# Fitting a two-helix minibinder to archease

The binder covers a mixed surface on bacterial archease: a helix bearing glutamates, a tyrosine and a valine, and beside it, strands and loops dotted with aspartates and lysines. Every structure and binding outcome here comes from a computer model, and none has been measured in an experiment.

Target sequence: MDKIYELIDHTADLSIKVYGKDLEELLKNCSAAMMDVICDLNTIELKNQYSVSSSGNSEEELLVNLLQELLYLHEVKKLLFCKFEFKINDNIKNREVEGNVWGEEIDFSRHDLLNDIKGVTYSDLKVEHKNGKLSAKITFDI

Starting binder: QRRREREEAIERLEALYREFDREMNRFEAYIRRANPGDPELAEPIIKAINEIRHEMRKALADAEEQ

Co-folded model of the target and the binder:
């Protein structure tokens, strides 16, 4: 059967759900989950430490901005991360996160890049507070 | 000196990307608040913005390798 044309443009979305006992742990777990979607965390070595920071007006904005910063470092600086430590500093108007991530430069002989994440979508993102825990559903545009 | 000028230009482009990204995150949040019952309205716009982000990051990665 021969098609006269083919639709080529759809990237698959990937959704995950992540939990944490508080916002700092949620951000850590989301960061780790995103990196594991890109590359098996067990293949990433703790060679270098990098400082990261981000901000947002809400928990959701803070989460997205942090993940987008990590995507930037991954793609532009060719880095992979497997360990994360974050500290949240809130003020009246703004939420801020600062911290460190650890990992190494991508080594194609050891790292298999599983997904090419174009970005994090806001379409159904929500940080939920339930039974003293936090959760977030995150959709990646792949 | 040409290398230093090139590095400074790349740094300015990286800063510009980060500012663009922040403004687009604000814009995306605004669209969601304006249309809370219709996430499908915002989705094509957000995907288009993500394509632009992705292409800009690739271009920056290529520029840094040179």
């Amino acid at each position: 059967m021969d098609k006269i044309y083919e639709l080529i443009d759809h990237t698959a979305d990937l959704s995950i759900k992540v939990y944490g006992k508080d916002l700092e742990e949620l951000l850590k777990n989301c960061s780790a989950a995103m990196m594991d979607v890109i590359c098996d965390l067990n293949t990433i070595e703790l060679k270098n430490q990098y400082s990261v920071s981000s901000s947002g007006n809400s928990e959701e904005e803070l989460l997205v901005n942090l993940l987008q910063e990590l995507l930037y470092l991954h793609e532009v600086k060719k880095l992979l991360f497997c360990k994360f430590e974050f500290k949240i500093n809130d003020n009246i108007k703004n939420r801020e996160v600062e911290g460190n991530v650890w990992g190494e430069e991508i080594d194609f002989s050891r790292h298999d890049l599983l997904n090419d994440i174009k970005g994090v979508t806001y379409s159904d993102l929500k940080v939920e507070h339930k039974n003293g825990k936090l959760s977030a559903k995150i959709t990646f545009d792949i | 000196q040409r290398r230093r000028e090139r590095e400074e230009a790349i740094e300015r482009l990286e800063a510009l990307y980060r500012e663009f990204d922040r403004e687009m995150n604000r814009f995306e949040a605004y669209i969601r608040r304006a249309n809370p019952g219709d996430p499908e309205l915002a989705e094509p716009i957000i995907k288009a913005i993500n394509e632009i982000r992705h292409e800009m990051r690739k271009a920056l990665a290529d520029a840094e390798e040179q």

Each mutant is made from and compared with the baseline, the best design so far. All mutations are in the binder.

## Around the target's helix

The first mutant combines p.Glu7Arg and p.Glu64Asp, and computed binding goes down. Binder position 7, in the first helix, has no lasting contact either way. In the second helix, Glu64 lies against the target's Lys77 and forms a salt bridge, whereas the shorter aspartate loses hold. Reduced reach is a plausible cause, though neither mutation is tested alone.

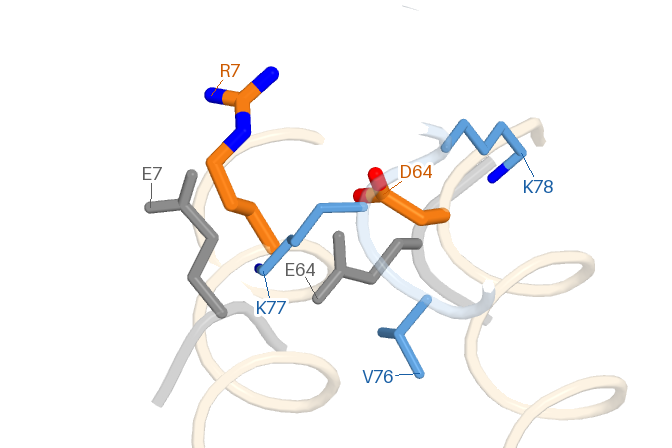
The sites of p.Glu64Asp and p.Glu7Arg, with old side chains in gray, new ones in orange and target Val76, Lys77 and Lys78 in blue. The close-ups each come from a single predicted structure, whose polar contacts are dashed; the text follows the consensus of the predictions, so the two can differ.

With p.Arg32Ile and p.Arg57Glu, computed binding drops sharply. In the baseline, binder Arg32 hydrogen-bonds to the backbone of target Tyr122, while binder Arg57 stretches across target Leu71, Tyr72 and Val76 and pairs with Glu75. The mutant cannot be placed reliably, but a glutamate facing Glu75 would probably be repelled.

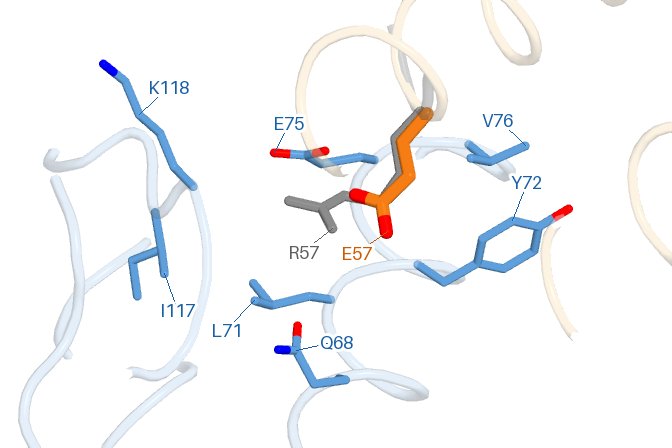
Here p.Arg57Glu is overlaid on the earlier pose, near target Tyr72, Glu75 and Val76.

Pairing p.Glu43Leu with p.Glu64Asp leaves computed binding about level. Leucine at binder position 43 removes a negative charge near the target's Asp13, and this time Asp64 keeps the salt bridge to target Lys77. The effects may be small or may cancel, and the baseline stays.

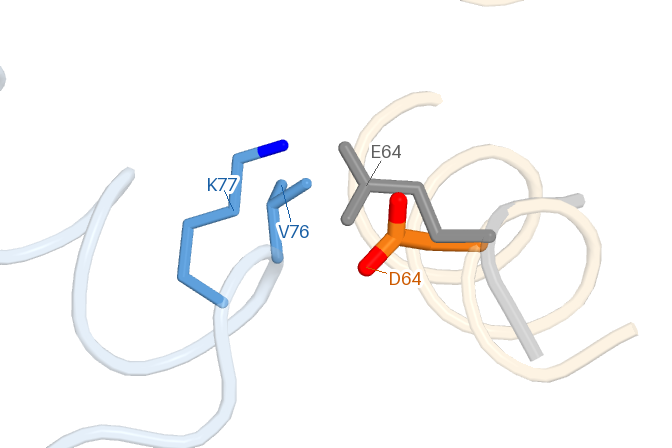
A view of p.Glu64Asp beside target Val76 and Lys77.

## Target Lys118 and Glu61

The single mutant p.Glu51Asp underperforms in silico. Binder Glu51 both rests against the target's Lys118 and pairs with its charge. Aspartate keeps the salt bridge but loses the packing, suggesting that glutamate's extra methylene matters.

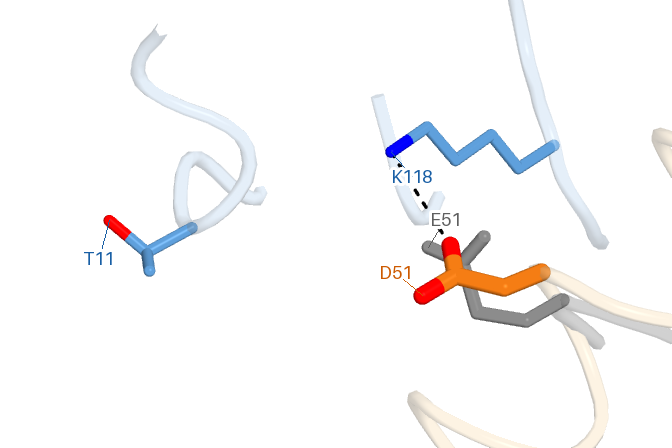
The p.Glu51Asp site, with target Thr11 and Lys118.

In the first helix, p.Ala29Gly lowers computed binding. The binder's alanine sits against target Glu61, which glycine only grazes, and farther away binder Glu14 loses its hydrogen bond to target Tyr72. Glycine may cost packing or helix stability in this setting.

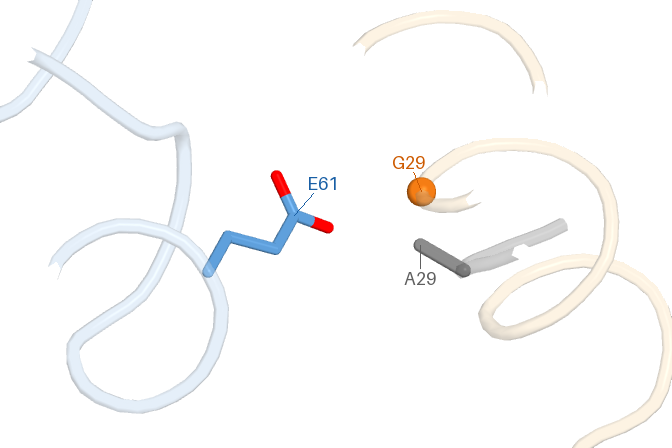
A close-up of p.Ala29Gly opposite target Glu61.

## Both ends of the interface, and the middle

Together, p.Glu14Tyr, p.Glu43Asp and p.Lys47Tyr underperform the baseline in silico. Binder Tyr14 lies on target Tyr72, Val76 and Lys77, while binder Asp43 and Tyr47 hydrogen-bond to target Ser123 and Asp13, respectively. The tyrosines give up salt bridges to Lys77 and Asp13, and the new contacts apparently fail to compensate.

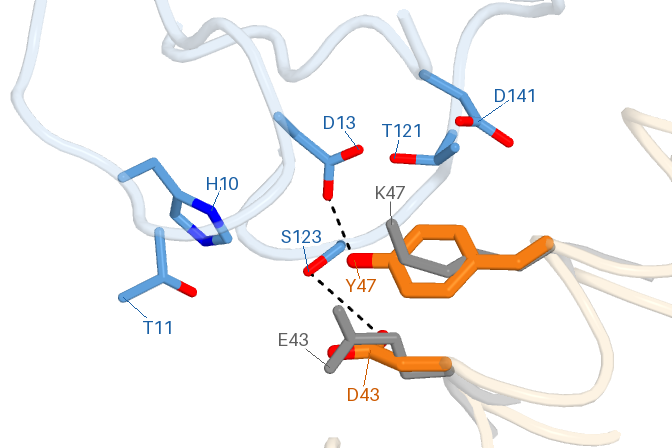
Mutations p.Lys47Tyr and p.Glu43Asp among target Asp13, Thr121, Ser123 and Asp141.

Computed binding hardly moves with p.Ile46Phe and p.Leu60Arg. Binder position 46 stays hydrophobic and shifts from target Thr121 to Tyr122. Arg60 preserves leucine's contact with target Val76 but brings a positive charge near Lys77. Neither mutation is kept.

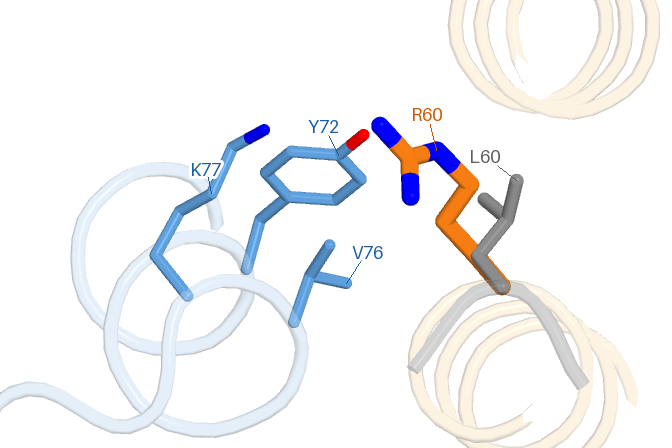
The p.Leu60Arg site, facing target Tyr72, Val76 and Lys77.

A mutant carrying p.Asn25Leu, p.Glu51Lys and p.Arg57Ile falls far behind in silico. Its position on the target is uncertain, so only the old contacts offer clues. The replaced side chains supply a hydrogen bond to target Asn65 and salt bridges to target Lys118 and Glu75. Both mutants lacking binder Arg57 fare very poorly, which implicates it without isolating it.

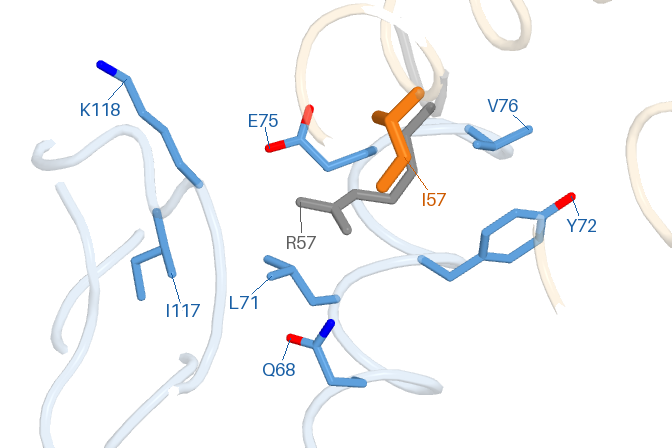
A view of p.Arg57Ile with target Tyr72, Glu75, Val76 and Lys118.

## The aspartate pair and the Tyr72 patch

With p.Lys47Arg, computed binding goes up. The binder's lysine forms a salt bridge with target Asp13, whereas arginine engages both Asp13 and Asp141. Its broad guanidinium group seems well suited to this acidic patch. Binder Asn50 also gains a hydrogen bond to target Gln68, and the mutant becomes the baseline.

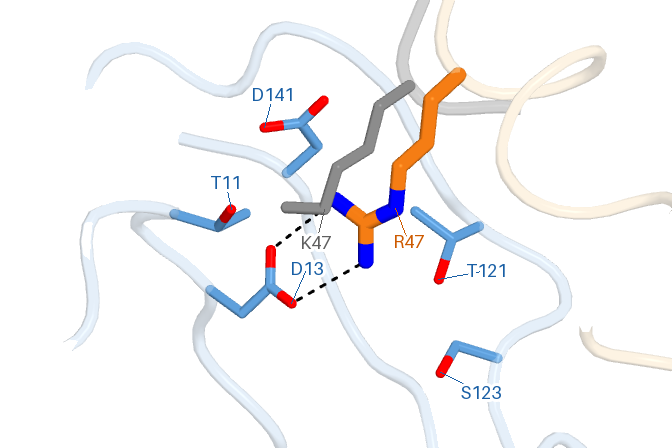
Mutation p.Lys47Arg beside target Asp13, Thr121 and Asp141.

Adding p.Glu14Met and p.Arg26Ala sends computed binding down. Binder position 14 trades a hydrogen bond to target Tyr72 and a salt bridge to Lys77 for nonpolar contact with Val76. Binder position 26 has no stable partner before or after. The cost may be indirect, since binder Asn50 lets go of target Gln68, Gly119 and Val120.

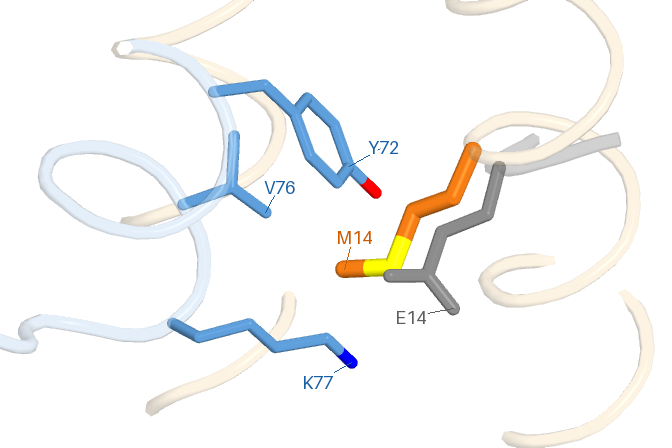
The p.Glu14Met site, with target Tyr72, Val76 and Lys77.

Retested alongside Arg47, p.Glu51Asp again underperforms in silico. As before, the salt bridge to target Lys118 survives while the packing disappears, strengthening the case that length matters as well as charge.

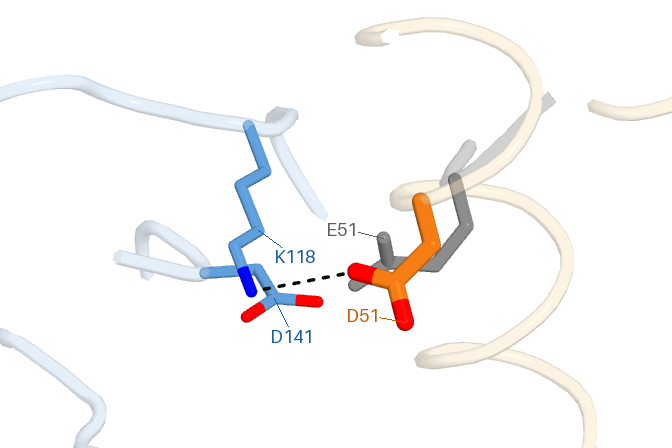
A close-up of p.Glu51Asp near target Lys118 and Asp141.

The combination of p.Glu43Phe, p.Arg47Trp and p.Glu65Gln cuts computed binding steeply. Binder Trp47 leans on target Asp141 but cannot form arginine's salt bridges. Binder Phe43 only brushes target Ser123, where glutamate fits closely, and binder position 65 loses touch with target Lys78. Lost charge pairing is a likely contributor.

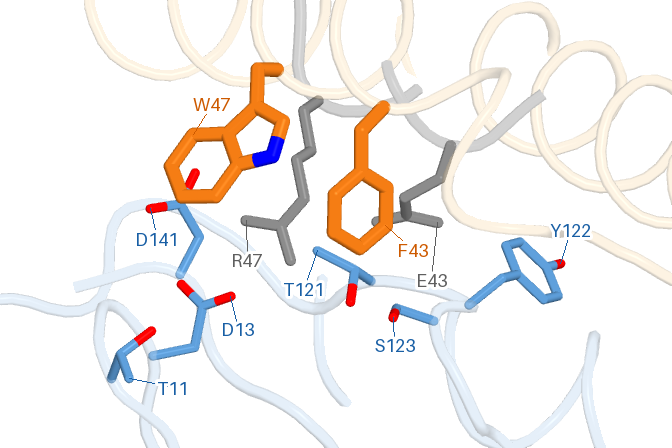
Mutations p.Arg47Trp and p.Glu43Phe, with target Asp13, Ser123 and Asp141.

## Along the binder's first helix

The mutant with p.Arg2Thr and p.Ala29Gly outperforms the baseline in silico, and both mutations carry forward. Binder position 2 makes no lasting contact, and position 29 now only skims target Glu61 as either alanine or glycine. The contacts do not explain the gain, or why glycine alone fares differently in the starting binder.

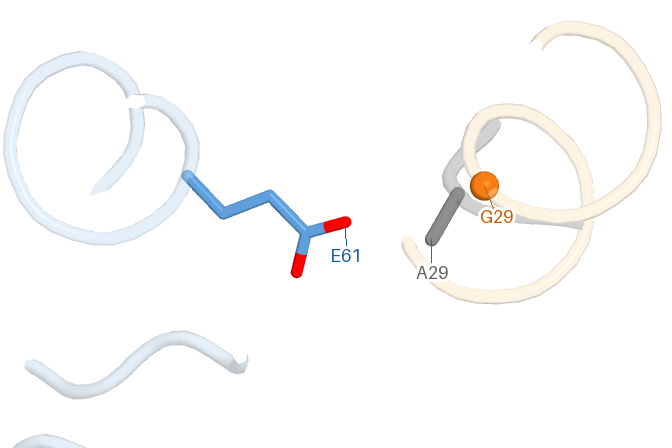
The p.Ala29Gly site next to target Glu61.

Next come p.Glu14Ala, p.Leu16Glu and p.Arg22Leu, and computed binding rises, so all three join the baseline. Binder Ala14 gives up glutamate's polar bonds to target Tyr72 and Lys77. Binder position 16 stays off the interface, and Leu22 just reaches target Glu69.

Elsewhere, binder Asp21 and Asn25 settle against target Tyr72 and Asn65, and binder Arg32 hydrogen-bonds to the backbone of target Leu125. A better-seated first helix could explain the gain, even though binder Arg47 loses its bridge to target Asp141.

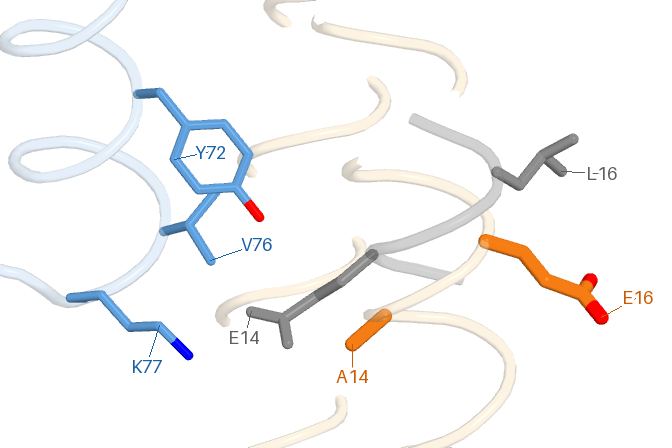
Mutations p.Glu14Ala and p.Leu16Glu, with target Tyr72, Val76 and Lys77.

## The middle of the binder's second helix

On its own, p.Ile46Gln brings computed binding far down. Binder Ile46 rests against target Tyr122. Glutamine keeps that contact and adds hydrogen bonds to the target backbone at Val120 and Tyr122, but the newly gained contacts of binder Asp21, Asn25 and Arg32 vanish. Taking a polar amide out of water may cost more than its hydrogen bonds repay.

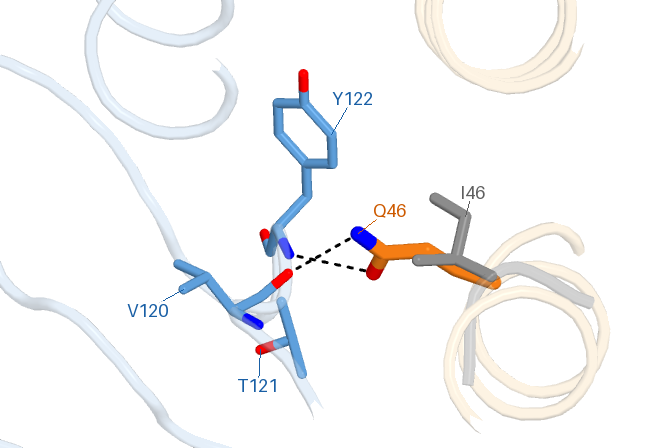
A view of p.Ile46Gln against target Val120, Thr121 and Tyr122.

The p.Arg53Leu mutant underperforms by a wide margin in silico. Both side chains make only glancing contact with target Gln68, so direct contacts do not account for the drop. The binder's first helix may shift, since its Asp21 no longer lies against target Tyr72, nor its Arg33 against target Asn57 and Glu61.

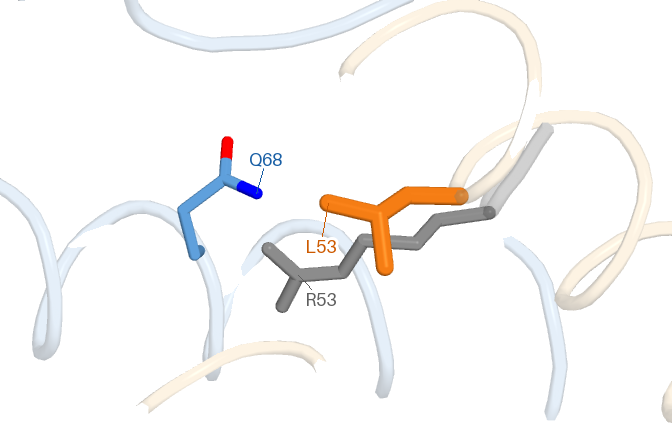
The p.Arg53Leu site beside target Gln68.

## The whole interface

The best design carries p.Arg2Thr, p.Glu14Ala, p.Leu16Glu, p.Arg22Leu, p.Ala29Gly and p.Lys47Arg. It far outperforms the starting binder in silico, and its interface is predicted with confidence.

Final binder: QTRREREEAIERLAAEYREFDLEMNRFEGYIRRANPGDPELAEPIIRAINEIRHEMRKALADAEEQ

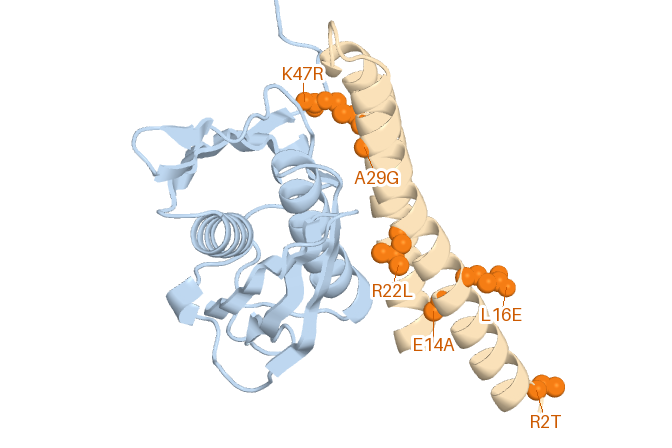
The final complex, with the target in pale blue, the binder in pale orange and side chains that differ from the start as orange spheres.

The predictions favor long, complementary charged side chains on the binder's second helix. Single mutations support Arg47 facing target Asp13, Glu51 against target Lys118, and Arg53 despite its scant contact. Combined mutations point to Arg57 beside target Glu75. Binder position 46 appears to need a hydrophobic side chain next to target Tyr122.

Around this core, the modelled binder covers target Tyr72 with Tyr17, Arg18 and Asp21, and target Val76 with Leu60 and Ala61. Its Asn50 and His54 supply hydrogen bonds, while its Glu64 and Glu65 pair with target Lys77 and Lys78.

The predictions argue against shortening binder Glu51, putting glutamine at 46 or leucine at 53 and, less directly, placing an aromatic ring at 47 or removing the positive charge at 57.